Mutating a nanobody against a Clostridiales ATPase

The starting design is a 116-residue nanobody modelled against an ATPase from a Clostridiales bacterium, possibly a single domain of that protein.

Target sequence: MKVRKRNGSIQAFSIDKIRLTLECISDDLNQPLTGSDLSLLTEEIERKVIQTGKSIIDSAEIKKIVVEVLEKLGFKRIAKAYDEFDKSKY

Starting nanobody: EVQLQASGGGLVQAGGSLRLSCAASRSIFSRADNGWYRQAPGKQRELVASITIDGSLNYPDSVKGRFAISRDNAENTVYLQMNSLKPEDTAVYYCNTEMDYYHDFWGQGTQVTVSS

A model of the two together, with the target as the first chain:
Amino acid sequence: MKVRKRNGSIQAFSIDKIRLTLECISDDLNQPLTGSDLSLLTEEIERKVIQTGKSIIDSAEIKKIVVEVLEKLGFKRIAKAYDEFDKSKY
Amino acid sequence: EVQLQASGGGLVQAGGSLRLSCAASRSIFSRADNGWYRQAPGKQRELVASITIDGSLNYPDSVKGRFAISRDNAENTVYLQMNSLKPEDTAVYYCNTEMDYYHDFWGQGTQVTVSS
Repeated sequence: MKVRKRNGSIQAFSIDKIRLTLECISDDLNQPLTGSDLSLLTEEIERKVIQTGKSIIDSAEIKKIVVEVLEKLGFKRIAKAYDEFDKSKY
Repeated sequence: EVQLQASGGGLVQAGGSLRLSCAASRSIFSRADNGWYRQAPGKQRELVASITIDGSLNYPDSVKGRFAISRDNAENTVYLQMNSLKPEDTAVYYCNTEMDYYHDFWGQGTQVTVSS
């Protein structure tokens, strides 16, 4: 499975990239995710990405899935920070 | 918070060399894609080198063979070696780390000026 990035380039899907981002965001909020939380989140996110049945998924759809899983599992502050990161940067 | 610091810019004569460094406040470079960009006055910011998490390298034709990106995971640092510099390479150079498909971090730029 591959990802179409915002600039149109194609890259292999890696759940480890999403895991790193969740680690950094949760640490920045002083609400660090445990290893168990990270495993649960990344497993569910990866499962939903695969369930789309796409060979190439748009990065915007991945972001939507990540936010949705975070909200469902009760990590609403992290979900908001994940969704708003690019906006708050500039 | 991830913070990037680019350094190593300066004034150099055409044909000379410079090595830029990008240091991160966290150990992240081995888990992310990294890149160098430049922006000259009145121009759009452009990629000049990238290295993916798996080590794949990319350069535009304008710098291929002259610039080399590298990563030192033990030092948590990404480098840009610039050789055979031309006045056209004059720009502010920025480092970037992309952790996933929407989240990236930019360092403050470092000025590179190449005199004829």

Residues are numbered sequentially along each chain, not by an antibody scheme. All structures and binding outcomes here are computed predictions, not measurements.

Most of the starting interface comes from the nanobody's CDR3 loop. Its E98 pairs with target K5, D100 hydrogen-bonds to target T21 and Y82, and Y101 lies among target V3, K5, F13, K17 and I62. In CDR1, R26, R31 and D33 form salt bridges with target D27, E23 and K17, respectively. Every mutation is made in the nanobody, on the best version so far, called the working design.

1. Does R31P reduce the nanobody's affinity for the target? Yes, it is predicted to. R31 rests against target L20 and pairs with target E23. Proline removes the charge and constrains the backbone, either of which could matter, but the mutant cannot be placed reliably on the target, so its contacts are unknown.

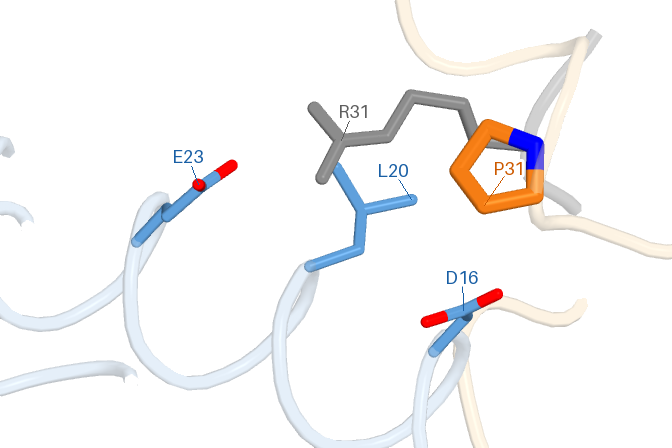
R31P near target D16, L20 and E23, with the old side chain in gray, the new one in orange and target residues in blue. In every panel, a dashed line is a polar contact in that particular model; the text counts only contacts that most of the models share.

2. Does the nanobody attach better after Y101W? Yes, it is expected to, and this becomes the working design. Tryptophan keeps the tyrosine's packing partners and adds target I18. It trades hydrogen bonds to the backbone of target A12 and S14 for ones to target Q11 and R6, while nanobody Y102 loses its backbone bond to R6. The larger ring probably fills this largely nonpolar pocket better.

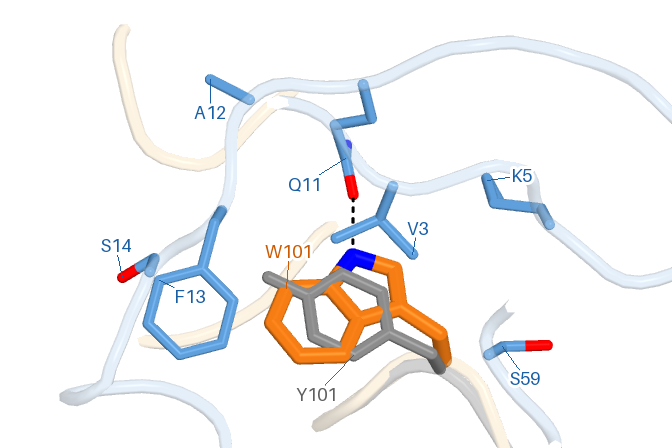
Y101W among target V3, K5, Q11, A12, F13 and S14.

3. Would R31Y hurt how the nanobody sticks? Yes, it is predicted to hurt. Tyrosine still touches target L20, reaches target D16 and makes a backbone hydrogen bond with target K17. These apparently do not repay the lost salt bridge to target E23.

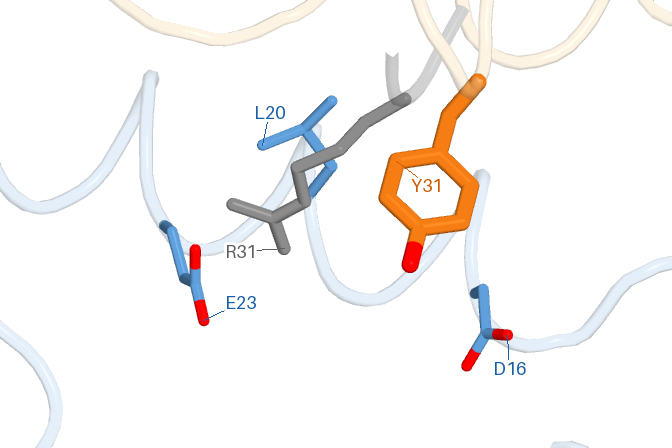
R31Y beside target D16, L20 and E23.

4. Is the Y102D design likely to gain or lose affinity? Likely neither, so the working design stays as it is. Tyrosine lies across target R6, S59, A60 and K63. Aspartate replaces that packing with a salt bridge to R6, and nanobody W101 loses its backbone bond to the same arginine. The gain and losses seem to cancel.

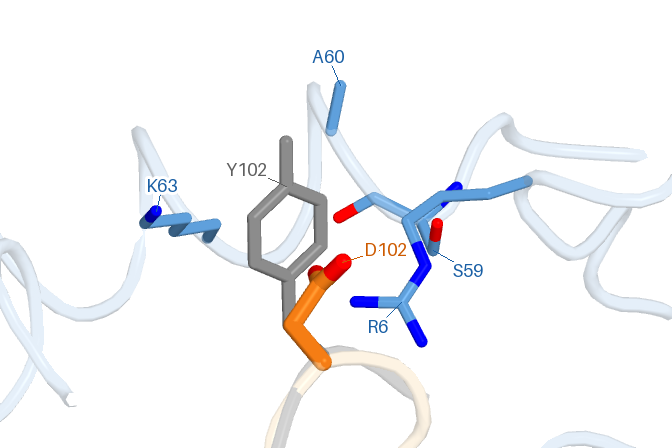
Y102D with target R6, S59, A60 and K63.

5. How would binding shift with R31Q? It is predicted to weaken. Glutamine stays against target L20 but has no charge to offer target E23. New contacts elsewhere, including nanobody I53 against target K17, do not compensate, which again suggests that the salt bridge matters.

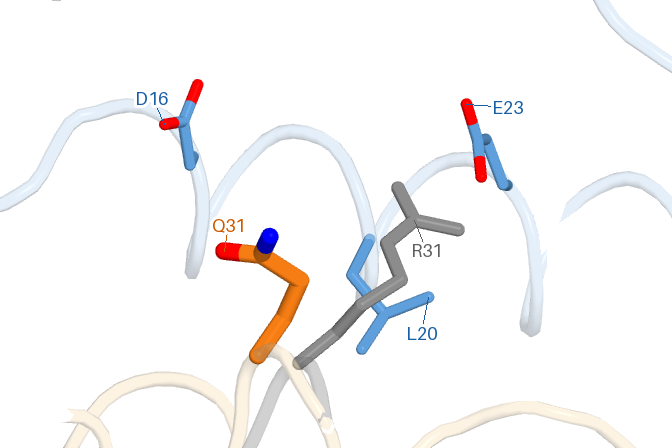
R31Q next to target D16, L20 and E23.

6. Does R31E/A32W reduce affinity? Yes, the computed affinity falls. Glutamate gives up the pairing with target E23 and brings a negative charge close to target D16. Where A32 only grazes target L20, tryptophan spreads over target K17, L20, T21 and C24, while nanobody M99 loses touch with L20 and C24. Charge repulsion, crowding or both may be responsible.

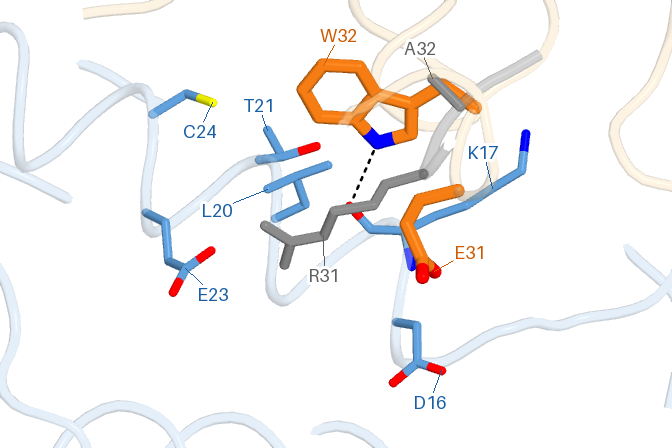
R31E/A32W with target D16, K17, L20, T21, E23 and C24.

7. Does the nanobody attach better after A32W/D100E? No, it is predicted to attach far less well. A32 has little contact, whereas D100 fits against target K17, I18 and T21 and hydrogen-bonds to target T21 and Y82. A longer acid and a bulky ring might each upset that fit, but no dependable bound structure emerges and their effects cannot be separated.

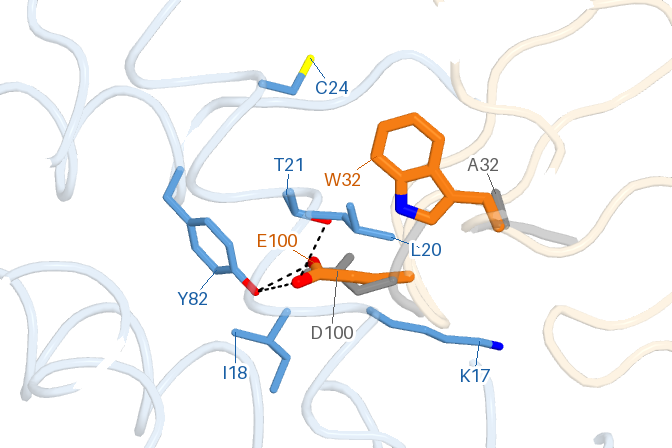
A32W/D100E with target K17, I18, L20, T21, C24 and Y82.

8. Would T52W/Y102S hurt binding? No, it is predicted to help greatly, and both mutations enter the working design. In CDR2, T52 hardly reaches target Q11, while tryptophan lies against target S9 and Q11. The small S102 retains only target K63 as a partner. Salt bridges also appear from nanobody D33 to target K5 and from nanobody E98 to target R6 and K17. The pair may let the loops settle closer to this basic patch, though neither mutation can be credited alone.

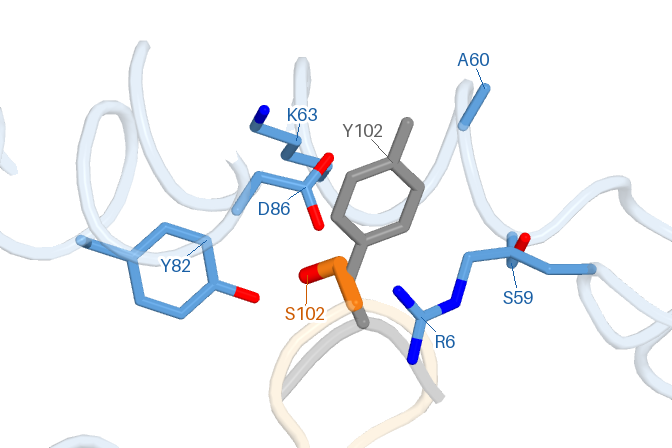
Y102S with target R6, S59, A60, K63, Y82 and D86.

9. Is D33K/F105Y likely to gain or lose affinity? It is predicted to lose a great deal. D33 pairs with target K5 and K17 and hydrogen-bonds to target Q11, but lysine merely brushes Q11. Nanobody E98 also loses its bridges to target R6 and K17. Either ring at 105 rests on target F85, so the charge reversal is the likelier cause, although it is not tested alone.

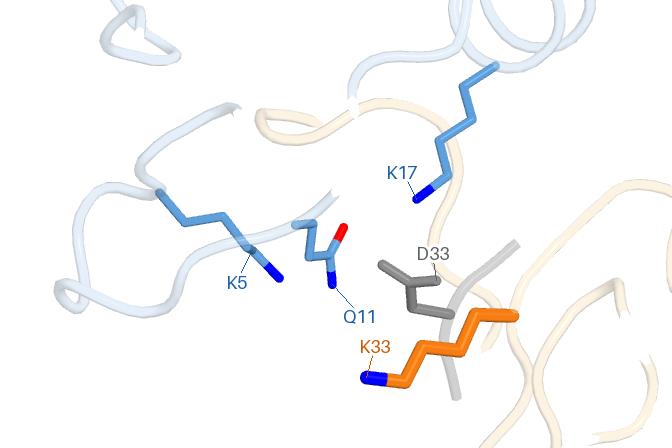
D33K near target K5, Q11 and K17.

10. How would binding shift with R31L/H103V? It would likely weaken. Leucine touches target D16 and L20 but cannot form the salt bridge to target E23. Valine keeps the histidine's packing on target T21, Y82 and F85 and adds target I25, yet loses the hydrogen bond to Y82's backbone. Extra nonpolar contact seems a poor exchange here, with each mutation's share unknown.

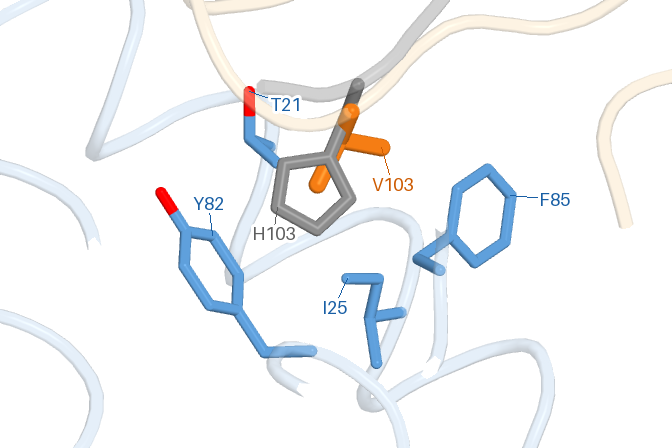
H103V among target T21, I25, Y82 and F85.

11. Does R26H reduce affinity? Yes, the modelled affinity drops. In the working design, R26 lies against target C24, hydrogen-bonds to its backbone and pairs with target D27 and D28. Histidine makes no lasting contact, probably because it is shorter and mostly uncharged.

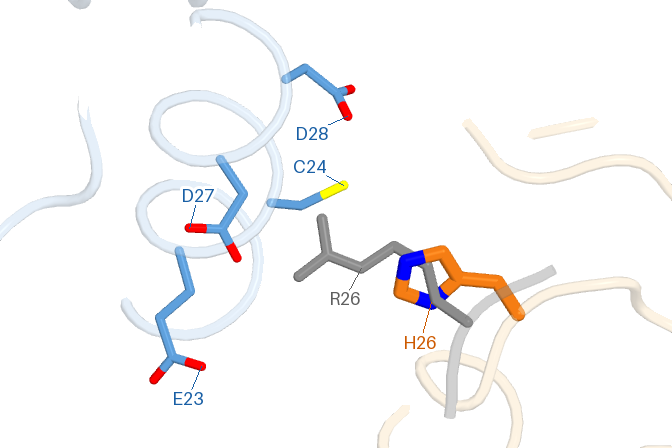
R26H beside target E23, C24, D27 and D28.

12. Does the nanobody attach better after D104E? No, it is expected to attach about as before, and D104 stays. Aspartate pairs with target R6, while glutamate only skims target R6, F85 and K87. Nanobody E98 loses its bridge to R6 as well, suggesting that these particular charge pairs contribute little.

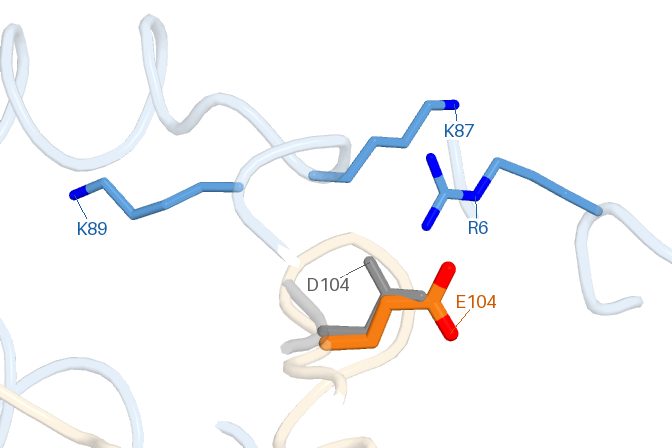
D104E near target R6, K87 and K89.

13. Would M99S hurt how the nanobody sticks? No real effect is predicted, and M99 remains. Methionine covers target L20, T21 and C24. Serine still touches L20 and makes a hydrogen bond to T21, which may offset the reduced packing.

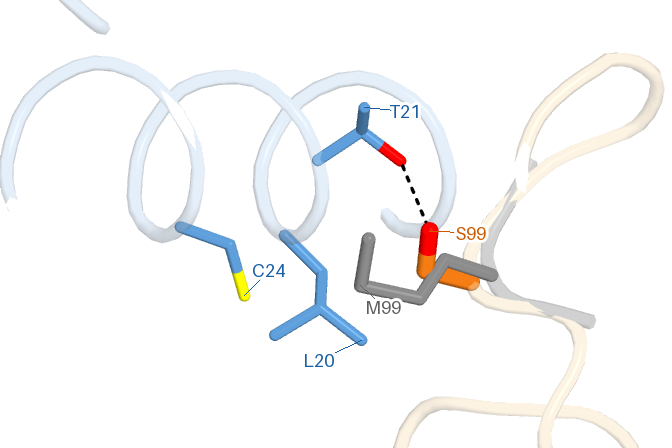
M99S with target L20, T21 and C24.

14. Is the D100H design likely to gain or lose affinity? A large loss is predicted. Histidine still hydrogen-bonds with target T21 and Y82, but leaves target K17 and I18 for target S59, I62 and K63. Nanobody E98 loses its bridges to target R6 and K17, and nanobody M99 its backbone bond to K17. A small acid at 100 may be what keeps this stretch of CDR3 seated.

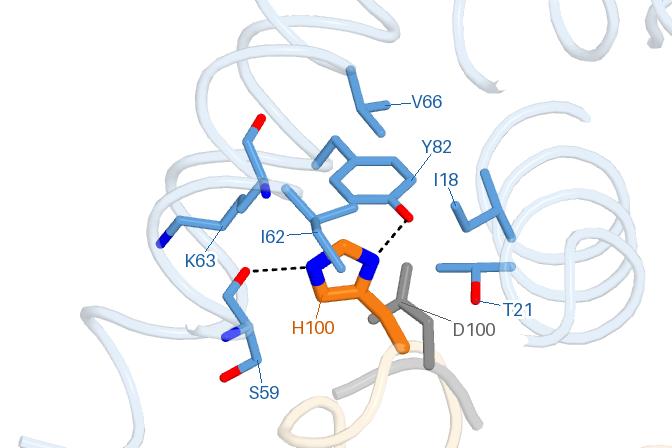
D100H among target I18, T21, S59, I62, K63 and Y82.

15. How would binding shift with S102L? It is expected to weaken. Serine touches only target K63, while leucine adds target S59 and Y82 and a backbone hydrogen bond with target R6. However, nanobody E98 and M99 lose their bonds to target K17, and nanobody D100 its packing against Y82. Leucine may win its contacts at its neighbours' expense.

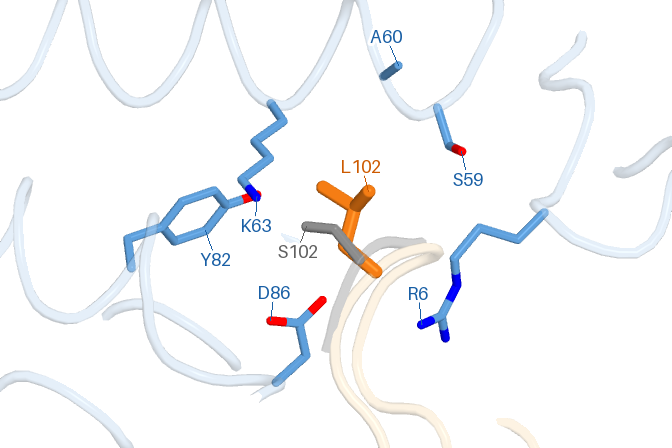
S102L with target R6, S59, K63 and Y82.

16. Does R26S reduce affinity? Yes, it is predicted to. Like histidine, serine holds on to none of the arginine's partners, target C24, D27 and D28. Nanobody I28 now touches C24, but bonds to target K5 and K17 are lost elsewhere. Reach and positive charge both appear useful at 26.

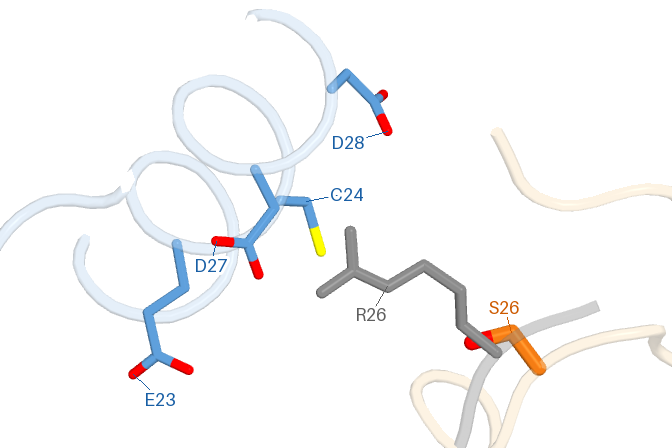
R26S near target E23, C24, D27 and D28.

17. Does the nanobody attach better after F29V? Yes, it is predicted to, and V29 joins the working design. Neither side chain has a persistent target contact, so direct contacts do not explain the gain. Nanobody W52 picks up target I10 and nanobody I53 picks up target K17, while S102 leaves target K63. An indirect change in loop shape is possible.

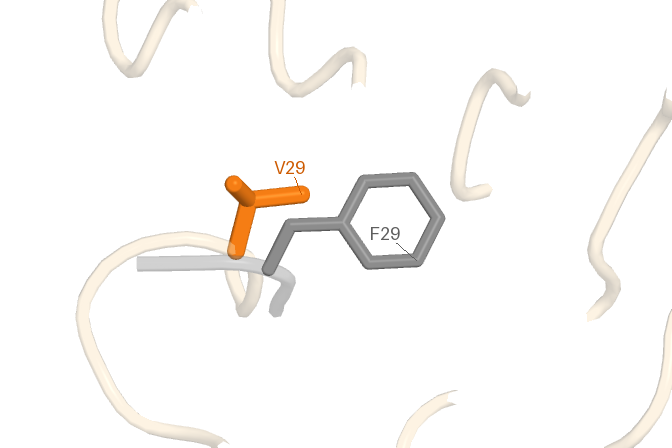
F29V, with no target residue close enough to be drawn.

18. Would A32I hurt binding? Yes, it is predicted to hurt badly. Alanine and isoleucine both just graze target L20, so the site's own contacts explain little. Nanobody I53 and E98 lose their respective packing and salt bridge with target K17, hinting that the branched side chain disturbs the surrounding loops.

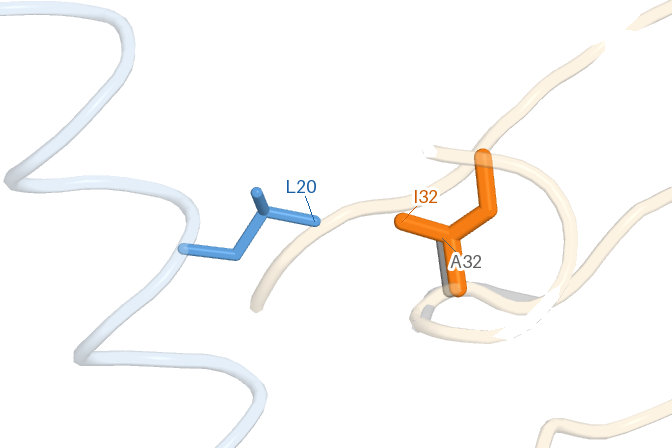
A32I beside target L20.

The best design overall is design 17, which carries F29V/T52W/Y101W/Y102S. It is predicted to bind far better than the starting nanobody, and its interface is modelled with confidence.

Final nanobody: EVQLQASGGGLVQAGGSLRLSCAASRSIVSRADNGWYRQAPGKQRELVASIWIDGSLNYPDSVKGRFAISRDNAENTVYLQMNSLKPEDTAVYYCNTEMDWSHDFWGQGTQVTVSS

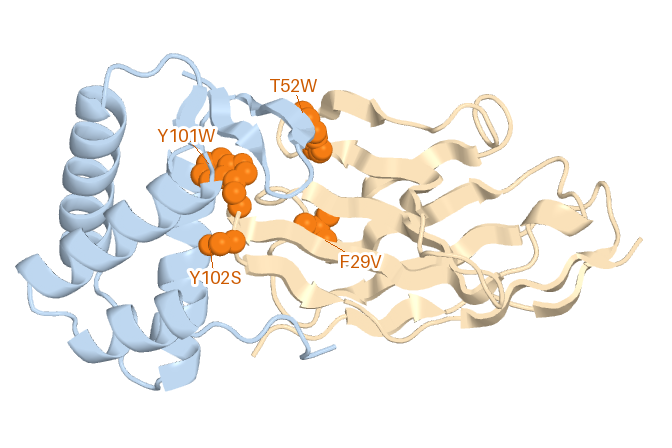
The final complex, with the target in pale blue, the nanobody in pale orange and side chains that differ from the start as orange spheres.

The predictions favor a binder that matches both charged regions of this target. Arginines at nanobody 26 and 31 meet the acidic helix bearing target E23 and D27, and every design replacing either fares worse. Acids at nanobody 33 and 98 meet the basic patch around target K5 and K17. In CDR3, the favored arrangement has aspartate at 100 bonding to target T21 and Y82, tryptophan at 101 in the pocket by target F13, I18 and I62, and H103 retained against target Y82 and F85.

Tryptophan at nanobody 52 and serine at 102 are favored as a pair, and valine at 29 seems to help indirectly. Positions 99 and 104 tolerate the replacements tried. The predictions argue against a positive charge at 33, anything larger than alanine at 32 or aspartate at 100, and leucine at 102. They also warn against adding contacts at one position when doing so pulls its neighbours away from target K17.